Mutating an antibody Fv against Rickettsiella PqqD

The target is coenzyme PQQ synthesis protein D (PqqD) from Rickettsiella, and the binder is an antibody Fv with chains VH and VL, each numbered sequentially from its first residue.

Target sequence: MIQENQFNLDAPIGLASGFRLQWEKSQARYVLLYPEGMITLNTTAAEILKLCDGYRSITTIISALHTQYKHGAILHLTEDTHHFLITALQKGWLTVF

Starting design: VH: QVQLVQSGAEVKKPGSSVKVSCKASGGFFRRTVISWVRQAPGQGLEWMGWIRPGNDNTNYAQKFQGRVIITADESSNTAYMELNSLKSEDTAVYYCAKEEVKKKKDSNDYIPIGLTIWGQGTMVTVSS VL: DIVLTQTPLSLPVSLGDQASISCRSSQSLLDVLGYNNLHWYLQKPGQSPKLLIYKASNRASGVPDRFSGSGSGTDFTLKISRVEAEDLGVYFCSQRYPGQPYTFGAGTKLELK

The two are predicted to dock like this:
């Protein structure tokens, strides 16, 4: 909660410099690549990161996920997505624009 | 109308560097990407990288990682692409291009619509 | 990287013919919002590329309605209903899938027989 105040949450978010979302065919999953390594992603994290294209705010990303996933299909979708995005911003995987 | 105007043609020796400029006139760089795309003679298009001006957010194609540096000067509305350690295979026309977005009607969703505005291209010839 | 394979690489036509160009992607370009992240460009001789079709099927501003795009997922088609002299040049498909580097097909040269 307090850490949310470090970011303009109305601003679009996208991958930080040098980060790339990469499909790994052999594992049938996405990874997040950066110059020094990679981060293995679960399905939910990959779906959220695909929406972090530098044109969508947190609110727009959450709205897009609600459109894709019917209400009641994923409990706590808003809270979990918000938490993930704030955490990814804090880790420097994402940046605001 | 936004236009992208690039610096003039260059002839370079192998091992040297080139820095191509791309000035936007009639608009802003902010909130979209500027991409650099090259085309060797008689060949297809090859994406090199992009920058989001303002906070210098960059992403480079893996082939060019370590050789290309893309920068922007927001005060002059100019992006730059520098390619180091030139080889004859780097002989090409180098384009800058700007991505545009549309706002979807009755939605807060923004849709990237591709590279809509292209510079005129800069021929870089690398000869031994 | 996502690979785009265009066929044919060369397409000889007569003016007034219908032309059809295929682009196949190594992975699906359909995103979670239902957009197909494939674009088509035309590069006329001596010119910069120009956007024709975005998101598989939407014509860019000023593009005549004889151009149409279709397809979904991995298979996409650009059609020209009646080829005119101004349509000659090289057609490229390109992908803009979220979080991926841009890639282009090798191009299809539309030329007179």
């Amino acid at each position: 909660m307090i850490q949310e105040n470090q970011f303009n949450l109305d601003a679009p978010i996208g991958l930080a410099s040098g980060f790339r979302l990469q499909w790994e065919k052999s594992q049938a999953r996405y990874v997040l690549l950066y110059p020094e390594g990679m981060i293995t992603l679960n399905t939910t994290a990959a779906e959220i990161l695909k929406l972090c294209d530098g044109y969508r705010s947190i609110t727009t990303i959450i709205s897009a996920l609600h459109t894709q996933y019917k209400h009641g299909a994923i409990l706590h979708l808003t809270e979990d997505t918000h938490h993930f995005l704030i955490t990814a911003l804090q880790k420097g995987w994402l940046t605001v624009f | 109308q936004v236009q992208l105007v690039q610096s003039g043609a260059e002839v370079k020796k192998p091992g040297s560097s080139v820095k191509v400029s791309c000035k936007a006139s009639g608009g802003f760089f902010r909130r979209t990407v500027i991409s650099w795309v090259r085309q060797a003679p008689g060949q297809g298009l090859e994406w090199m990288g992009w920058i989001r001006p303002g906070n210098d957010n960059t992403n480079y194609a893996q082939k060019f990682q370590g050789r290309v540096i893309i920068t922007a000067d927001e005060s002059s509305n100019t992006a730059y692409m520098e390619l180091n350690s030139l080889k004859s295979e780097d002989t090409a026309v180098y384009y800058c291009a700007k991505e545009e977005v549309k706002k979807k009607k009755d939605s807060n969703d923004y849709i990237p619509i591709g590279l809509t505005i292209w510079g005129q291209g800069t021929m870089v010839t690398v000869s031994s | 990287d996502i690979v785009l394979t265009q066929t044919p690489l060369s397409l000889p036509v007569s003016l007034g013919d219908q032309a059809s160009i295929s682009c196949r992607s190594s992975q699906s370009l359909l995103d979670v919002l239902g957009y197909n992240n494939l674009h088509w460009y035309l590069q006329k001789p001596g010119q910069s590329p120009k956007l024709l079709i975005y998101k598989a099927s939407n014509r860019a501003s000023g593009v005549p309605d004889r151009f149409s795009g279709s397809g979904s997922g991995t298979d996409f088609t650009l059609k020209i209903s009646r080829v005119e002299a101004e349509d000659l040049g090289v057609y490229f498909c390109s992908q803009r899938y979220p979080g991926q580097p841009y890639t282009f097909g090798a191009g299809t040269k539309l030329e007179l027989k």

In the starting design, CDR-H2 lies along the target's L15 to F19 stretch and against its F97. CDR-H3 meets target Y55 and forms a salt bridge with R56. On the VL side, CDR-L1 rests on the helix carrying target E47 and L51, while CDR-L3 packs against K50 and hydrogen-bonds to the backbone of L21. All structures and outcomes here are computed predictions, and none is a laboratory measurement.

1. Consider VH N55A. Relative to the starting design, predicted affinity is raised. The CDR-H2 asparagine hydrogen-bonds to the backbone of target V96 and packs against F97. Alanine gives up the bond but keeps the packing, and VH D109 gains a contact with target T60. A small nonpolar group probably suits the aromatic ring well enough that the bond is dispensable. The mutation is carried forward.

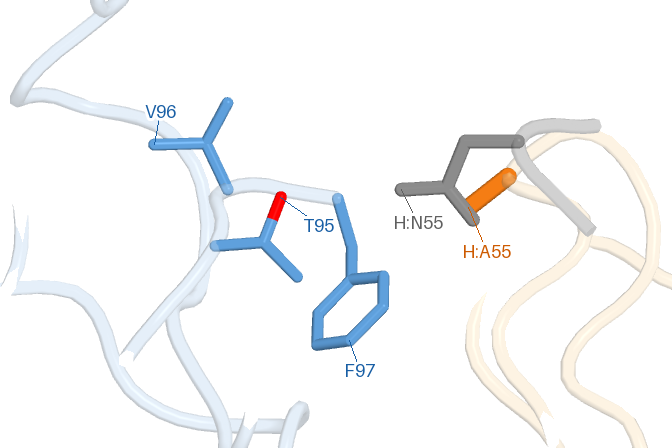
VH N55A beside target T95, V96 and F97, with the old side chain in gray, the new one in orange and target residues in blue. Each close-up shows one of several predicted models, with close polar atoms joined by dashes; only those that persist from model to model count as bonds in the text.

2. The VH D109S variant is predicted to lose affinity for the target. In the best design so far, this CDR-H3 aspartate forms a salt bridge with target R56 and packs against R56 and T60. The variant has no reliable pose, so its contacts are unknown, but a short, neutral serine cannot replace the charge pairing. Aspartate stays.

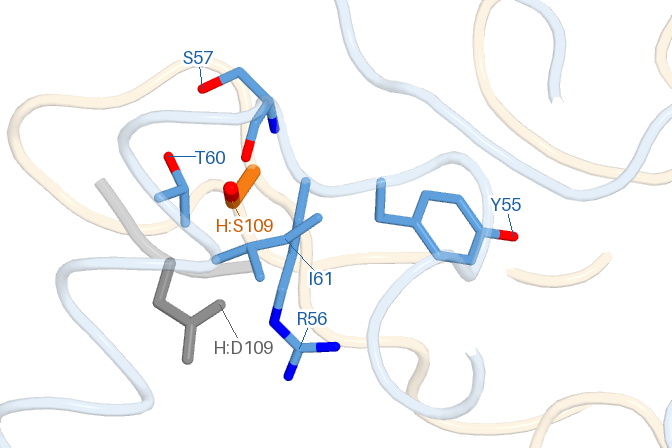
VH D109S laid onto the earlier design's pose, near target R56, S57 and T60.

3. VL G34L: a worse binder, by prediction. This CDR-L1 glycine only grazes target Q68, and the leucine variant cannot be placed with confidence. The contacts do not explain the loss. One possibility is that the loop needs a backbone shape that glycine adopts more easily. Glycine is retained.

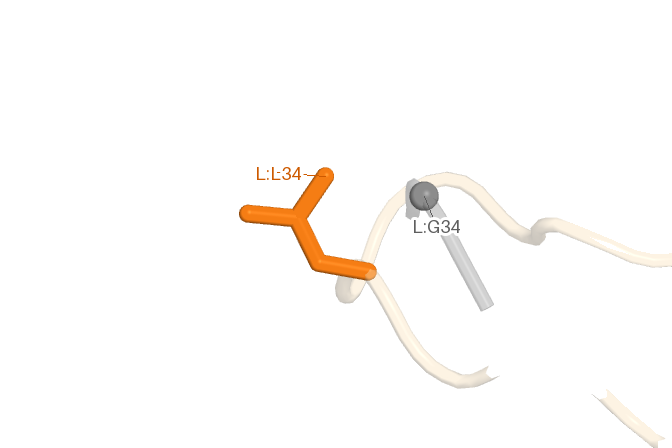
VL G34L, with no target residue close enough to be drawn.

4. It is VH N57D/VL G99Y that is being evaluated, and the result is predicted to bind far more loosely than the best design so far. VH N57 hydrogen-bonds to target S17 and the L15 backbone and packs on F97, while VL G99 pairs backbone to backbone with target L21. No trustworthy pose emerges for the variant. Aspartate lacks the amide's hydrogen-bond donor, and tyrosine adds bulk where the main chains meet. Either could be responsible, and neither is kept.

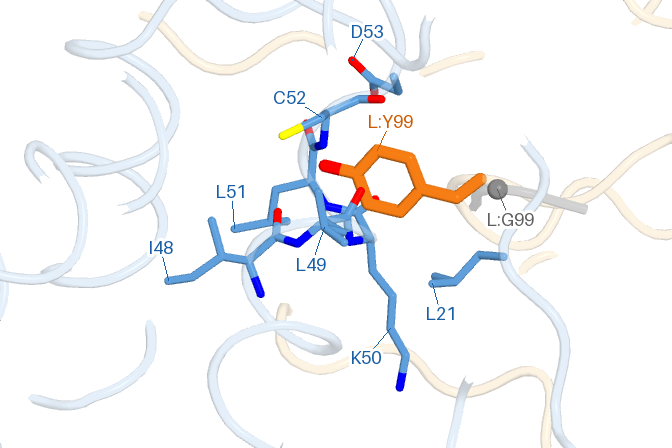
VL G99Y laid onto the earlier design's pose, near target L21 and the I48 to D53 stretch.

5. The verdict on VL L33I is essentially unchanged predicted binding. The CDR-L1 leucine packs against target L51 and A64, whereas isoleucine only brushes L51, R56 and A64. The lighter contact has no clear cost, perhaps because the side chain is still aliphatic and of the same size. With nothing gained, leucine stays.

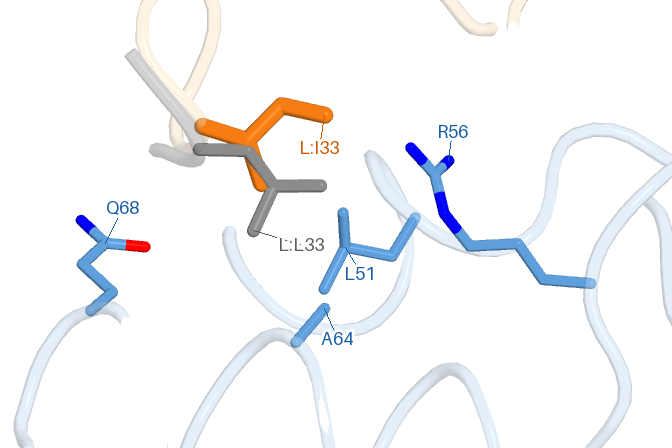
VL L33I among target L51, R56, A64 and Q68.

6. Consider VH E99P. Predicted affinity falls far below that of the best design so far. The glutamate, at the base of CDR-H3, both hydrogen-bonds to target Y55 and packs against it. The proline variant has no dependable pose. Proline cannot make that side-chain bond, and its ring may also distort the start of the loop, so the mutation is dropped.

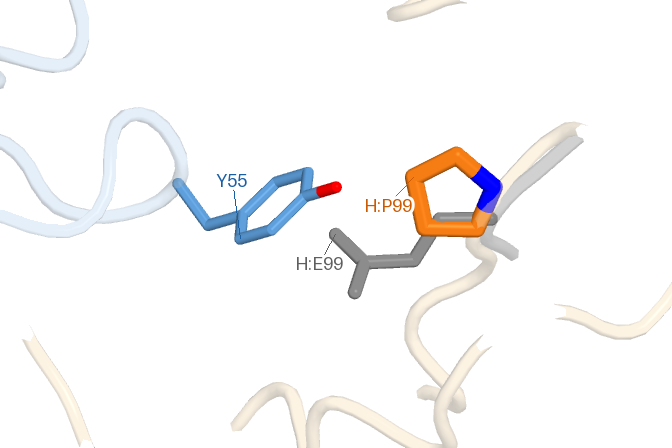
VH E99P laid onto the earlier design's pose, beside target Y55.

7. The VL P98S variant is expected to gain a great deal of affinity. Proline at this CDR-L3 position simply packs against target K50. Serine hydrogen-bonds to the backbone of target K50 and C52 and packs against K50 and D53. Elsewhere, the VH V33 backbone gains a bond to target Y55, and VL P101 loses its packing on R20. The likely reason for the gain is that the end of the target helix offers backbone carbonyls, to which proline cannot donate a hydrogen bond. This becomes the best design so far.

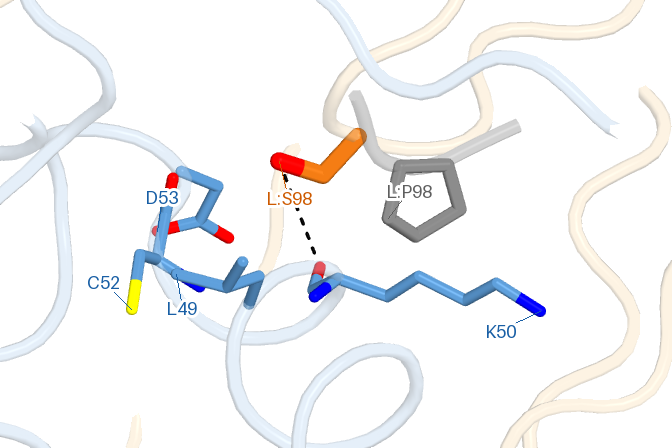
VL P98S next to target L49, K50, C52 and D53.

8. VL L33F: a much worse binder in the prediction. Leucine now sits against target L51, A64 and L65. Phenylalanine keeps A64 but trades the two leucines for R56. Some contacts appear elsewhere, including VL V32 on target Q68, but V32 leaves E47, and VH T32 and V33 both lose target Y55. The ring seems to fit this hydrophobic patch poorly, with effects that reach the other chain. Leucine is kept.

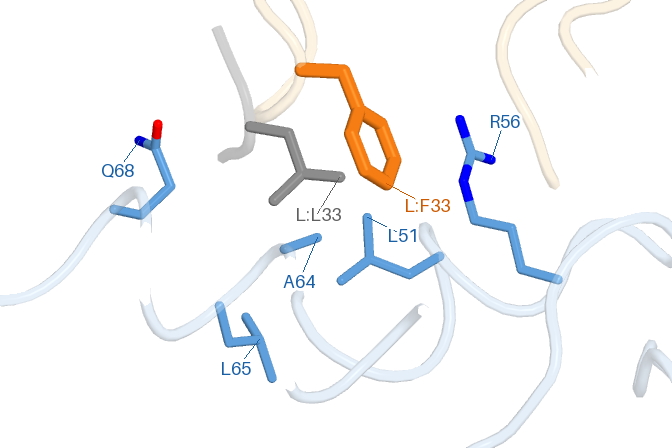
VL L33F among target L51, R56, A64, L65 and Q68.

9. It is VH T58P/VL L33Y that is under evaluation, and this variant is modelled as a looser binder than the best design so far. The VH T58 backbone hydrogen-bonds to target S17, whereas proline, which has no backbone NH, merely grazes R20. VL Y33 leaves the L51, A64 and L65 patch for target T60. The whole pose shifts: CDR-H3 gains contacts with target P12, Y55 and T60, but VH T32 and V33 lose Y55 and VH A55 loses F97. The blame cannot be divided between the mutations, and both are discarded.

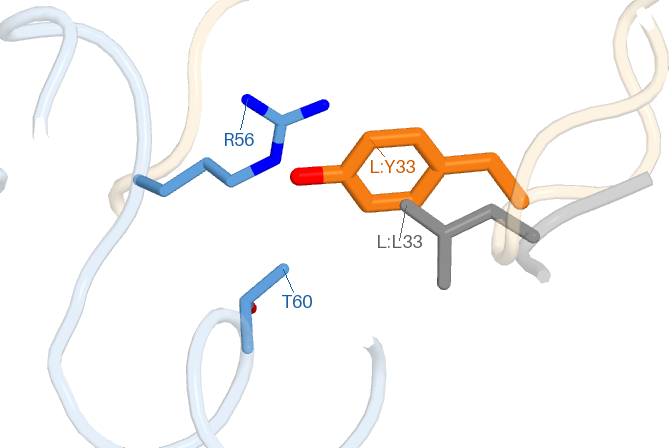
VL L33Y near target R56 and T60, with the old binder laid onto the new pose.

10. The verdict on VH A55G is sharply reduced predicted binding. Alanine packs against target F97, while glycine makes no lasting contact with the target. VH T58 and D109 pick up hydrogen bonds, but the D109 salt bridge to target R56 goes, as do the VH V33 bond to Y55 and the VL V32 contact with E47. Smaller is not always better here: the methyl group probably supplies useful packing, and glycine may also loosen the loop. Alanine stays.

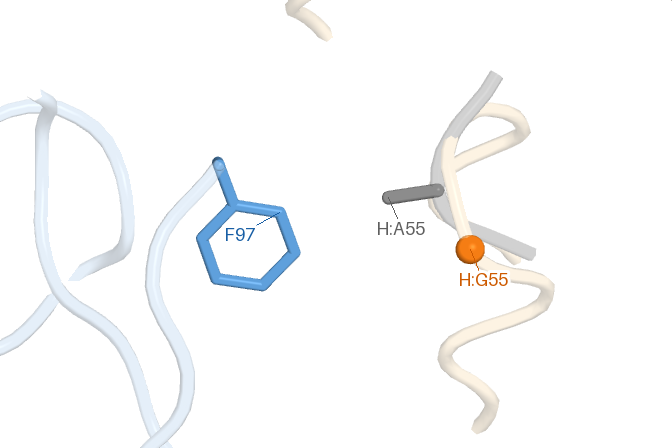
VH A55G beside target F97.

11. Consider VL Q27F/L33I. Against the best design so far, computed affinity is greatly lowered. VL Q27 hydrogen-bonds to target Y30, and phenylalanine replaces that bond with packing on W23 and Y30. VL I33 keeps target L51 and A64 but exchanges L65 for Q68. Since L33I alone is about neutral in variant 5, suspicion falls on Q27F, although that comparison predates VL P98S and does not settle the matter. Neither mutation is adopted.

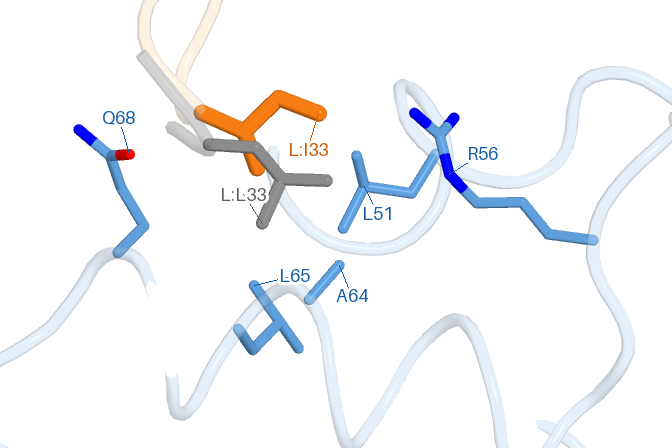
VL L33I among target L51, R56, A64, L65 and Q68.

12. The VH N108F/VL L33H variant is predicted to lose much of its affinity. VH N108, in CDR-H3, hardly reaches target T60, while VL L33 is well seated on L51, A64 and L65. The variant yields no convincing pose. A polar ring is plausibly a poor match for that nonpolar patch, but the added bulk at VH 108 could also matter. Both are set aside.

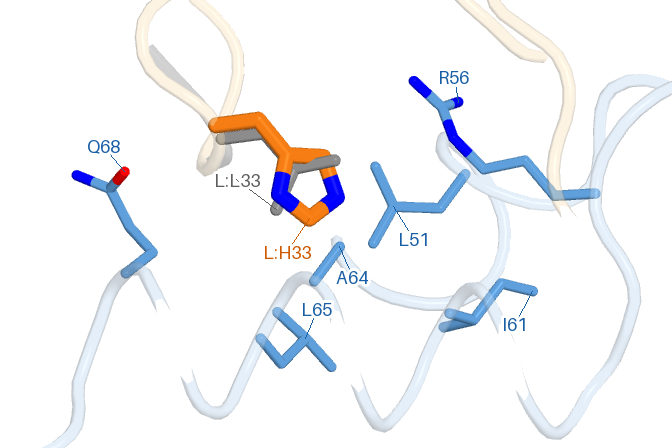
VL L33H laid onto the earlier design's pose, near target L51, A64 and L65.

13. VL V32T: a weaker predicted binder. This CDR-L1 valine packs against target E47, L51 and Y69, and its backbone hydrogen-bonds to Y69. Threonine bonds to E47 and packs on Q68 but gives up L51 and Y69. The bonds from VH V33 to target Y55 and from VL Q27 to Y30 also disappear. Since the two side chains are nearly the same shape, the site appears to value nonpolar surface over an extra hydroxyl. Threonine is not kept.

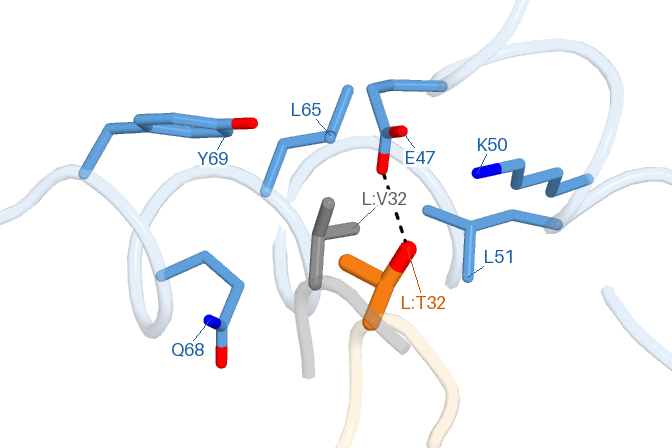
VL V32T among target E47, L51, Q68 and Y69.

14. It is VL V32I that is being tested, and the outcome is a tighter predicted binder than the best design so far. Isoleucine retains the packing on target E47 and L51 and the backbone bond to Y69, and its packing extends to L65 in place of Y69. VL Q27 also gains contact with target W23. The extra carbon probably fills the hydrophobic patch more fully, consistent with the result for threonine. The mutation is carried forward.

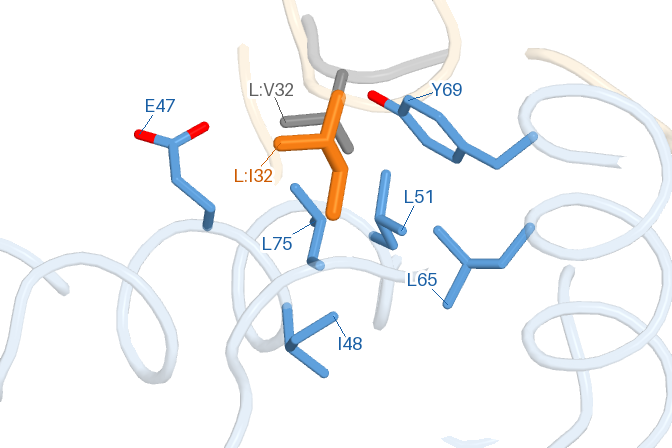
VL V32I among target E47, L51, L65 and Y69.

15. The verdict on VH P112L/VL S98G is improved predicted binding. In CDR-H3, leucine packs on target Y55 as proline does. VL S98 packs against target K50 and D53 and bonds to the C52 backbone, whereas glycine makes a main-chain hydrogen bond with the K50 backbone. VL D31 also comes to rest on target L51. Neither mutation is tested alone, so the credit is shared, though the pair evidently does without the serine hydroxyl. Both are kept.

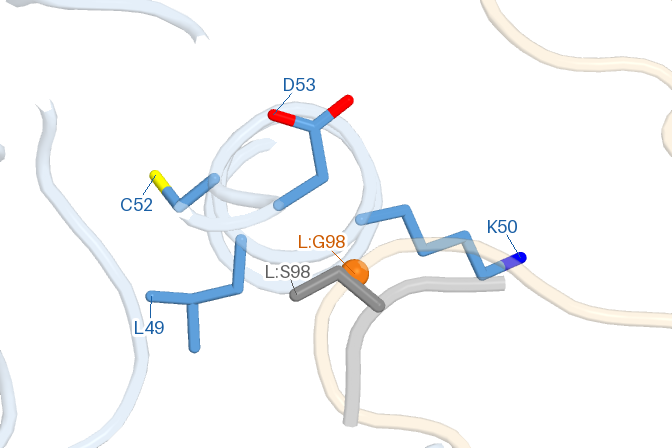
VL S98G next to target L49, K50, C52 and D53.

Variant 15 is the best design overall. It carries VH N55A/P112L and VL V32I/P98G, has a confidently modelled interface, and is predicted to bind far better than the starting design.

Final design: VH: QVQLVQSGAEVKKPGSSVKVSCKASGGFFRRTVISWVRQAPGQGLEWMGWIRPGADNTNYAQKFQGRVIITADESSNTAYMELNSLKSEDTAVYYCAKEEVKKKKDSNDYILIGLTIWGQGTMVTVSS VL: DIVLTQTPLSLPVSLGDQASISCRSSQSLLDILGYNNLHWYLQKPGQSPKLLIYKASNRASGVPDRFSGSGSGTDFTLKISRVEAEDLGVYFCSQRYGGQPYTFGAGTKLELK

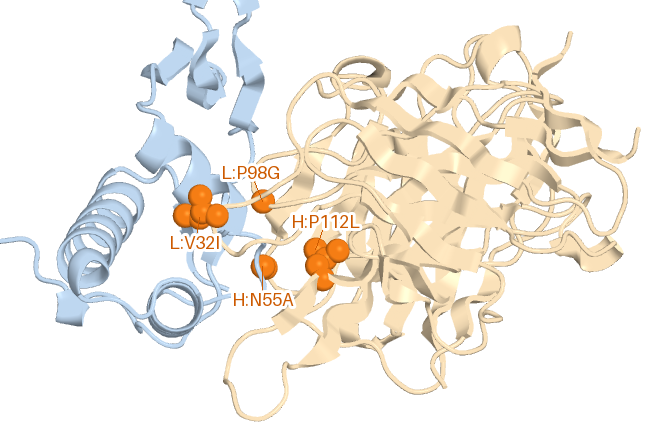
The final complex, with the target in pale blue, the binder in pale orange and side chains that differ from the start as orange spheres.

On the VL side, the predictions favor aliphatic side chains against the target's L51, A64 and L65 patch, with isoleucine at VL 32 and leucine at VL 33. They disfavor threonine at 32, and every variant with a ring at 33 fares worse, though only phenylalanine is tested alone. Near target K50 they favor a small residue at VL 98 that can hydrogen-bond to the backbone, serine or glycine in preference to proline.

On the VH side, they favor E99 against target Y55, with nonpolar packing from V101 and L112, an acidic D109 opposite R56, and alanine at 55 against F97. Proline at 99, serine at 109 and glycine at 55 are best avoided, as is leucine at VL 34. The hydrogen-bonding residues VH N57, VH T58 and VL G99, along with VL Q27, also look worth preserving, although the evidence for them comes only from paired mutations.